# Redesigning a nanobody against a bacterial superfamily II DNA helicase

The target, a bacterial superfamily II DNA helicase: MSDGQVFVIDRVVTKPGSARRFVDSYLAEYAPGARERGMTLRDVLVSPPIWFDDEVNTITITWTLPSVQAWWEMTWQGRPDPGLGEWWSRISDLVVERSRSFAAAAHDVDDLCDV

The starting nanobody, numbered sequentially along its chain: QVQLVETGGGLVQPGGSLRLSCTASGFTVNRYAMNWVRQAPGKGLEWLSGIAPLINLTYYADSVKGRFTISRDNAKNTLYLQMNSLQPDDTAVYFCAKEPFIDLFEDDWLLHAIWGQGTQVTVSS

Co-folded model of the target and the binder:
Amino acid sequence: MSDGQVFVIDRVVTKPGSARRFVDSYLAEYAPGARERGMTLRDVLVSPPIWFDDEVNTITITWTLPSVQAWWEMTWQGRPDPGLGEWWSRISDLVVERSRSFAAAAHDVDDLCDV
Amino acid sequence: QVQLVETGGGLVQPGGSLRLSCTASGFTVNRYAMNWVRQAPGKGLEWLSGIAPLINLTYYADSVKGRFTISRDNAKNTLYLQMNSLQPDDTAVYFCAKEPFIDLFEDDWLLHAIWGQGTQVTVSS
Repeated sequence: MSDGQVFVIDRVVTKPGSARRFVDSYLAEYAPGARERGMTLRDVLVSPPIWFDDEVNTITITWTLPSVQAWWEMTWQGRPDPGLGEWWSRISDLVVERSRSFAAAAHDVDDLCDV
Repeated sequence: QVQLVETGGGLVQPGGSLRLSCTASGFTVNRYAMNWVRQAPGKGLEWLSGIAPLINLTYYADSVKGRFTISRDNAKNTLYLQMNSLQPDDTAVYFCAKEPFIDLFEDDWLLHAIWGQGTQVTVSS
């Protein structure tokens, strides 16, 4: 089994004035299911650290999982659930762009892959 | 140059078994998440099973758990789906799919997957 903590990092650029609503909806509506699939919330960061009324904010959300295996289990638990895509579609009214990264600490990378 | 070819479909009686094969060229199946998906007549795509790159971790949709088994043979660069206890509502075209990059949101994978042509499975008396 793969050992070593891994991370899921969401970066969301919100439409002007939409950052607080996005964060509130993400934490209230998306996060509970993400926890049930095995992710632990580490950080929710707002950049710049001001809730703009009429400017863009960037939100960075970091989740952890205990292993690469846990990441696959989380991923495939969500695969048959149409509600996840539906949520992202609904929230898109608040979003300019979004990306997701799957990552590990650099010093762990060699141990996580058997190539 | 990346190509997936499904074979092994056919007509089978209820309760029967089939093994589907998906032979890959242009990439190494062990290095990517590989999936089986089906499309029944007049219906949308249904994800059935996945196998993780490099590790022997598999997952199954509830509709097939306990009846279907995904596996791979790295020497033959081939993915398999062993289907047991087949019933008429398993009738569908079955596709294998290569997942692209794993840095995707839950809703992205289908848009970026590479698909085979599919193989028809028909379960009837």

Every structure and outcome here is a computational prediction, not a lab measurement.

## L57H/W109I

The L57H/W109I variant was predicted to bind more weakly than the starting design, which remained the incumbent. In the binder's CDR2, L57 had rested against target Q69, W72 and W76, and histidine kept all three while adding E73. In CDR3, isoleucine lay against target R79, as W109 had. Both new side chains offer less nonpolar surface, which may have mattered, but no lost partner explained the drop.

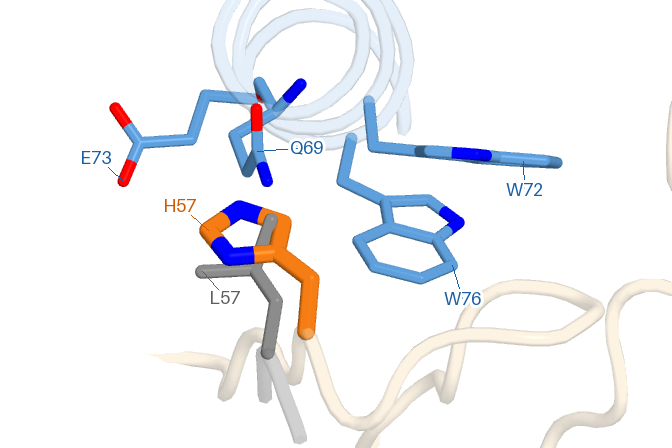
L57H beside target Q69, W72, E73 and W76, with the old side chain in gray, the new one in orange and target residues in blue. Here and below, any dashes link polar atoms that lie close in one sampled model; the text counts only contacts that most of the models share.

## Y59S/E106W

With the binder carrying Y59S/E106W, its expected affinity held about steady, and the incumbent stayed. Y59, in CDR2, had touched target W76 and Q77, whereas serine reached only W76. E106, in CDR3, had formed salt bridges with target R37 and R100 and hydrogen bonds with Y30 and W88. Tryptophan traded these for packing against target R37, M74, T75 and G78, and kept a contact with L84. The broad ring may have compensated for the lost polar bonds.

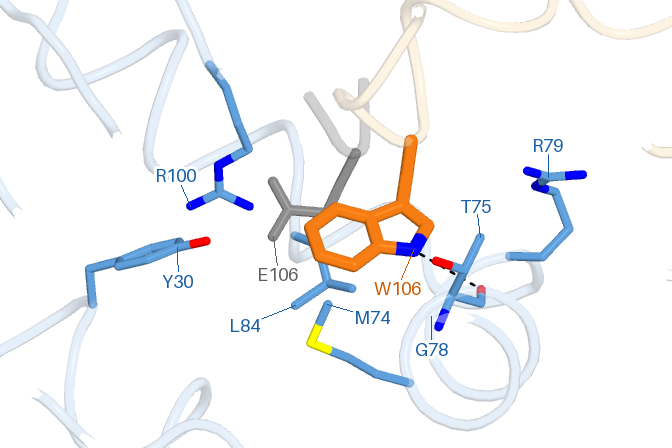
E106W among target Y30, M74, T75, G78, R79, L84 and R100.

## Y59L

Y59L weakened the modelled complex and was dropped. Leucine still met target W76 but lost Q77, suggesting that tyrosine's longer, flat side chain covered this stretch of helix better. Serine had lost the same contact at no net cost, though E106W could have masked a penalty there.

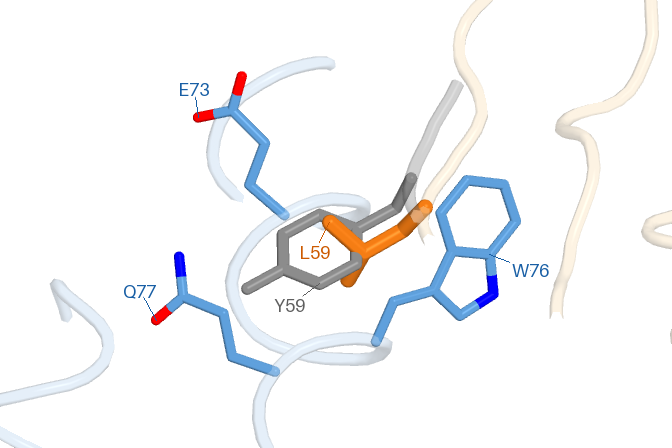
Y59L next to target E73, W76 and Q77.

## I55G

With I55G, predicted binding came out stronger, and this variant became the incumbent. The isoleucine in CDR2 had only grazed target W72, and glycine only grazed V115, the target's last residue.

The larger change was in the neighbors. Binder A52 left target W72 and W76 for V115, and binder P53 also came off W72. Binder L54 gained a contact with target D114 and a backbone-to-backbone hydrogen bond with V115. Glycine permits backbone angles that other residues resist, so it probably let the loop settle against the target's tail.

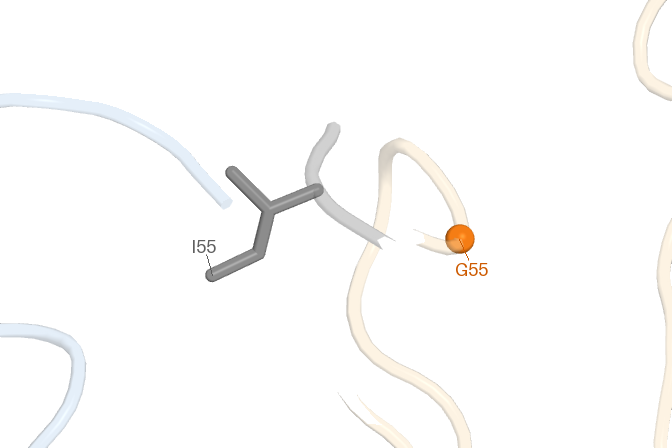
I55G, with the old binder laid onto the new pose and no target residue close enough to be drawn.

## P53N/L104F

The computed effect of P53N/L104F on binding was roughly neutral, and neither replacement was kept. Binder P53 had skimmed target V115, and asparagine skimmed both D114 and V115. In CDR3, L104 had brushed target R100, and phenylalanine added an equally faint touch on R79. Binder L54 lost its backbone hydrogen bond to target V115 with no clear net cost, so that bond alone seemed unlikely to explain the benefit of I55G.

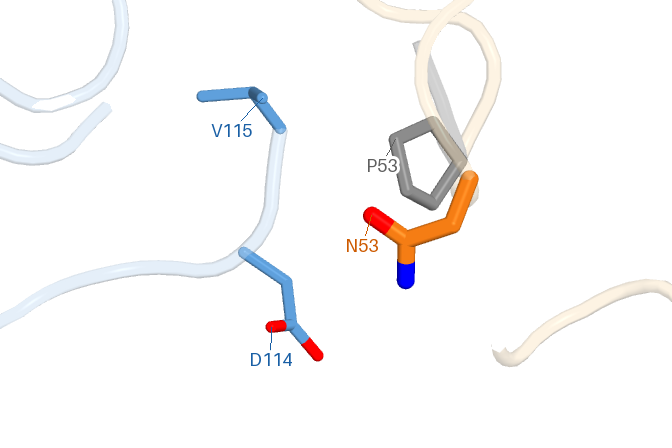
P53N near target D114 and V115.

## Y59M/E106W

Next to the incumbent, Y59M/E106W was predicted to bind worse, and it was set aside. Methionine kept the tyrosine's partners, target W76 and Q77, and added E73. Binder W106 again gave up the glutamate's salt bridges and hydrogen bonds, this time lying against only target R37, G78 and L84. Binder D103 also lost its hydrogen bond to the backbone of target F102. The narrower packing may have repaid less of the polar loss, although methionine could have contributed too.

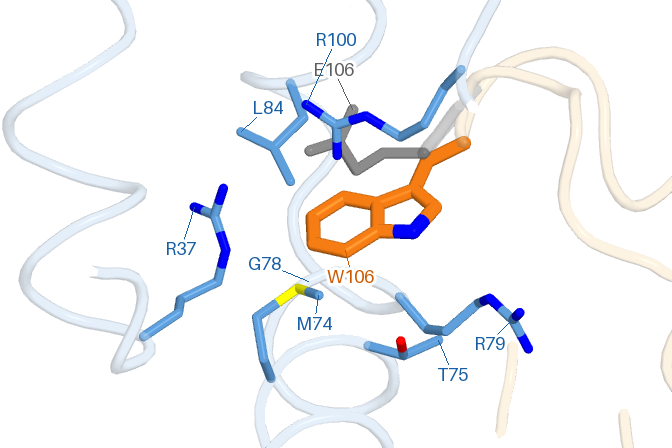
E106W with target R37, M74, T75, G78, R79, L84 and R100.

## P100T/F101Y

P100T/F101Y was predicted to strengthen binding, and both CDR3 replacements joined I55G in the incumbent. Position 100 had no lasting target contact as either proline or threonine. At 101, phenylalanine had leaned on target F102, whereas tyrosine lay against W71 and W72, good partners for an aromatic ring.

Further along, binder L104 settled onto target W71 and R100 and made a backbone hydrogen bond with R100, while binder D103 lost its hold on target S101 and F102. Removing the proline may have freed the loop, or the tyrosine may have drawn it over. The pair could not be separated.

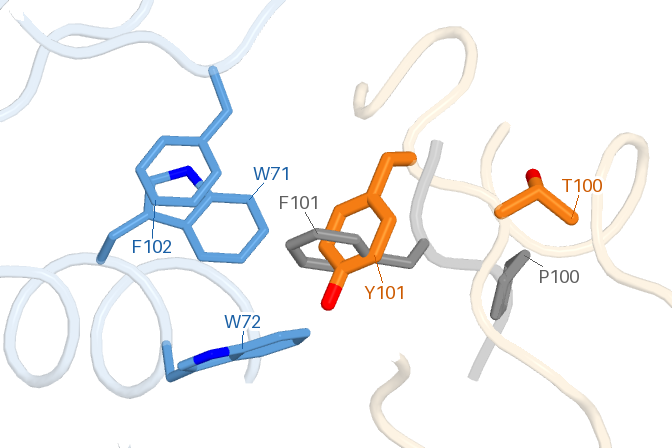
F101Y and P100T with target W71, W72 and F102.

## G55W

Once the binder carried G55W, its expected affinity fell sharply, so glycine stayed. In the incumbent, G55 made its own backbone hydrogen bond with target V115. Tryptophan lost it and merely brushed target V68. Binder A52 and N56 came away from V115, L54 lost its hydrogen bond there, and A52 returned to target W72. A bulky residue apparently could not support the loop shape that held the tail.

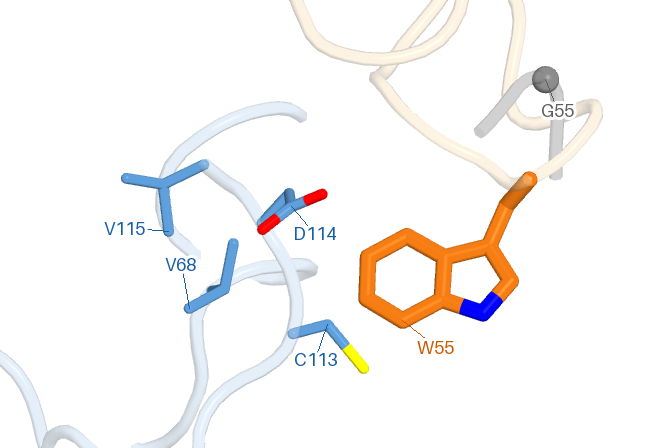
G55W with target V68, C113, D114 and V115.

## N35D/Y101K

The modelled complex weakened under N35D/Y101K, and the incumbent stood. Binder N35, in CDR1, had hydrogen-bonded to target R79, and aspartate turned that into a salt bridge. Lysine at 101, however, left target W71 and W72 without finding a stable partner, and binder L104 lost both target W71 and its backbone bond to R100. The lost aromatic packing plausibly outweighed the new charge pair, though an aspartate in a sheltered spot can carry its own cost.

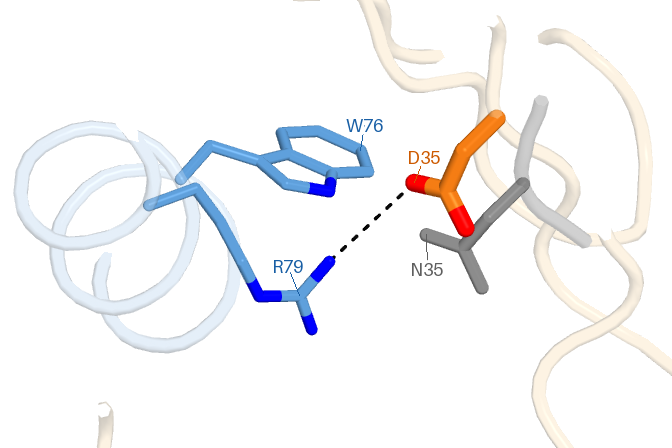
N35D beside target W76 and R79.

## G50E/L57F

With G50E/L57F, predicted binding came out far weaker than the incumbent's, and the pair was discarded. Binder G50 had scarcely reached target W76. Glutamate hydrogen-bonded to it, touched W72 and formed a salt bridge with R79. Binder F57 kept the leucine's three partners and added target D114.

Against these gains, binder N35 lost its hydrogen bond to target R79, framework W47 came off that same arginine, and binder A52 left target V115. The glutamate may have crowded an already well-served site, though the phenylalanine's share was unknown.

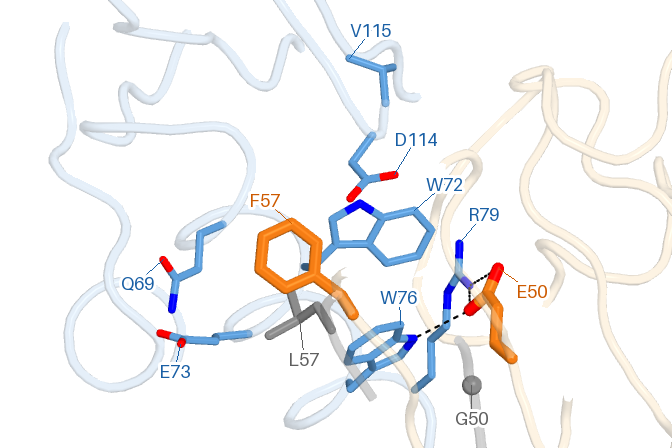
L57F and G50E among target Q69, W72, E73, W76, R79, D114 and V115.

## Y59H/E99F

The computed effect of Y59H/E99F on binding was strongly unfavorable, leaving the incumbent in place. Histidine at 59 kept target W76 but lost Q77. In CDR3, E99 had touched target W72 and formed a salt bridge with R79. Phenylalanine lay against target W71, W72 and R79 but could not balance the arginine's charge, and binder Y101 lost its contact with W72. The missing salt bridge was a likely cause, perhaps compounded by the change at 59.

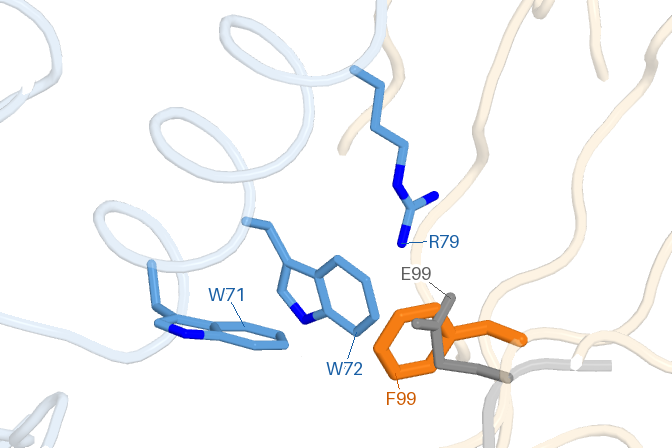
E99F with target W71, W72 and R79.

## N35L/D107N

Compared with the incumbent, N35L/D107N bound worse in the prediction and was not kept. Leucine at 35 could not replace the hydrogen bond to target R79 and made no consistent contact. In CDR3, D107 had sat against target G85 and W88 and paired with R98. Asparagine touched L84 and G85 and lost the salt bridge. Binder G55 and L104 also lost their backbone bonds to the target. Each replacement removed a polar link to an arginine, so either could have contributed.

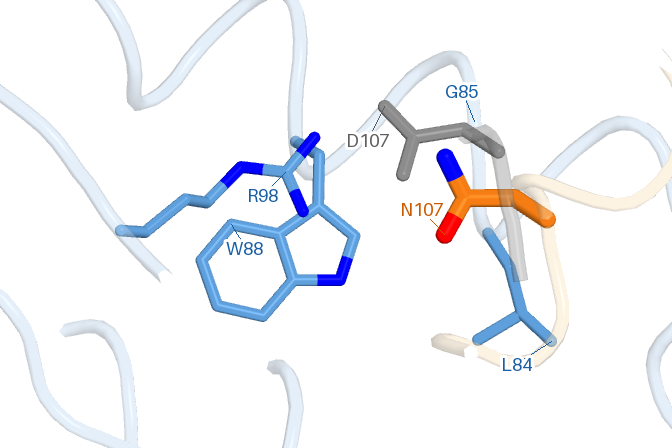
D107N near target L84, G85, W88 and R98.

## R31L/L104P

R31L/L104P was predicted to improve binding, and both replacements entered the incumbent. Position 31, in CDR1, had no persistent target contact before or after. At 104, proline stayed against target W71 and R100 but gave up F102 and the backbone hydrogen bond to R100. Binder Y101 picked up target F102.

These contacts did not readily explain the gain. Proline may have stiffened CDR3 in a useful shape, or removing R31's positive charge may have suited an arginine-rich target site.

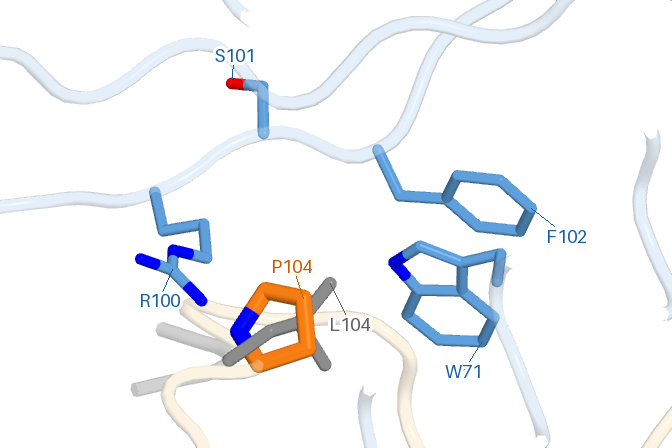
L104P beside target W71, R100, S101 and F102.

## N56W/E106S

When the binder carried N56W/E106S, its expected affinity dropped steeply, and the incumbent stayed. The variant could not be placed reliably on the target, so its contacts were unknown. Previously, binder N56 had rested on target V115, while E106 had bridged target R37 and R100 and hydrogen-bonded to Y30. A short, neutral serine could not supply those salt bridges, and tryptophan might also have disturbed CDR2.

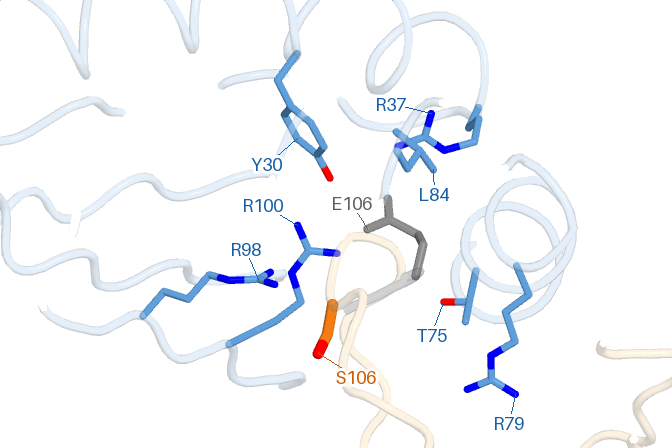
E106S, with the variant laid onto the earlier design's pose, among target Y30, R37, T75, R79, L84, R98 and R100.

## D107L/W109E

Together, D107L/W109E weakened the modelled complex, and neither was carried forward. Leucine at 107 kept only target G85, losing W88 and the salt bridge to R98. Glutamate at 109 stayed against the tryptophan's partner, target R79, and added a salt bridge. Since R79 already paired with binder E99, a second acid there may have been worth less than the one removed from R98.

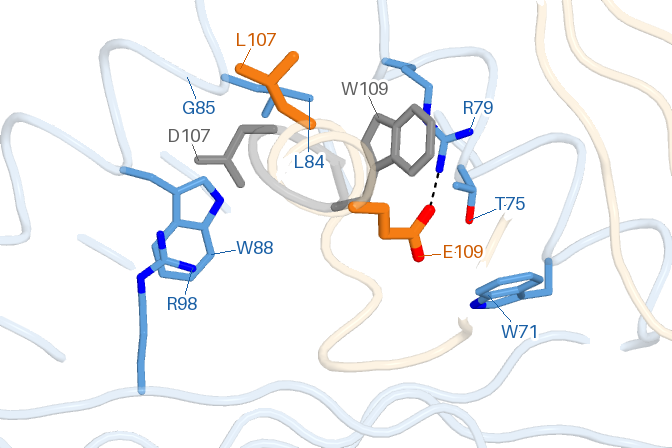
D107L and W109E with target W71, T75, R79, L84, G85, W88 and R98.

## G55L/E106D

With G55L/E106D, predicted binding came out much weaker, and the incumbent held. Leucine at 55 pressed on target V115, which glycine only brushed in this incumbent, but binder A52 lost V115, and L54 lost both target D114 and its backbone bond to V115. Aspartate at 106, one carbon shorter than glutamate, kept the salt bridge to target R37 but no longer engaged R100, Y30, G78 or L84. Both the bulk at 55 and the shorter reach at 106 may have hurt.

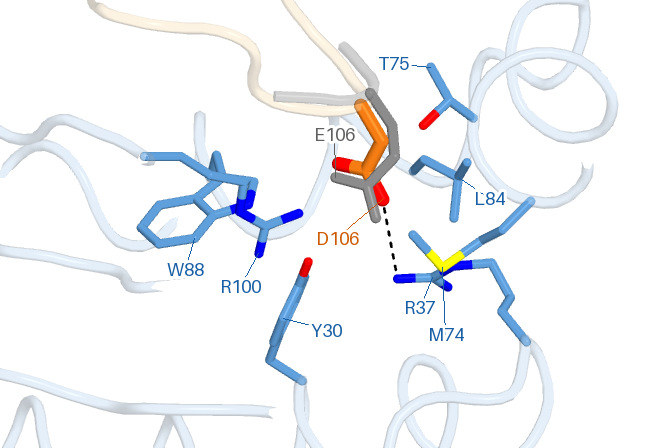
E106D among target Y30, R37, M74, T75, L84, W88 and R100.

## The final design: R31L/I55G/P100T/F101Y/L104P

The best design overall carried these five replacements. It was predicted to bind far better than the start, with a confidently modelled interface.

Its sequence: QVQLVETGGGLVQPGGSLRLSCTASGFTVNLYAMNWVRQAPGKGLEWLSGIAPLGNLTYYADSVKGRFTISRDNAKNTLYLQMNSLQPDDTAVYFCAKETYIDPFEDDWLLHAIWGQGTQVTVSS

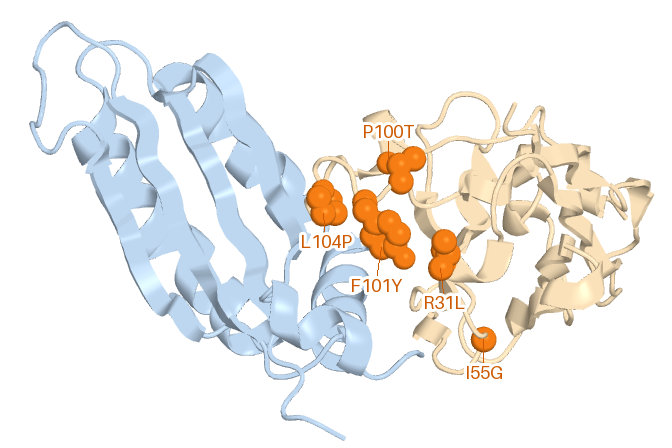
The whole final complex, with the target in pale blue, the binder in pale orange and the side chains that differ from the start as orange spheres.

## What this target wants from a binder

The predictions favored acids placed to meet the target's arginines: binder E99 at R79, E106 at R37 and R100, and D107 and D108 at R98. At 106, reach seemed to matter along with charge, although tryptophan broke even in one of its two pairings. Target R79 was further held by a hydrogen bond from binder N35 and by the rings of W47 and W109.

They also favored aromatic and nonpolar cover for target W71, W72 and W76, supplied by binder W47, L57, Y59, Y101 and P104. Binder F105, never varied, spanned target D10, W88 and R98 to R100. Single replacements gave the clearest evidence: tyrosine over leucine at 59, and glycine over isoleucine or tryptophan at 55, where it apparently let CDR2 engage the target's tail.

The predictions argued against bulk at binder position 55 and, less directly because the replacements came in pairs, against removing the acids at 99 and 107, shortening E106 or losing the ring at 101. Extra acids aimed at target R79 also looked best avoided. Those at binder positions 35, 50 and 109 each made a salt bridge, yet each belonged to a variant predicted to bind worse.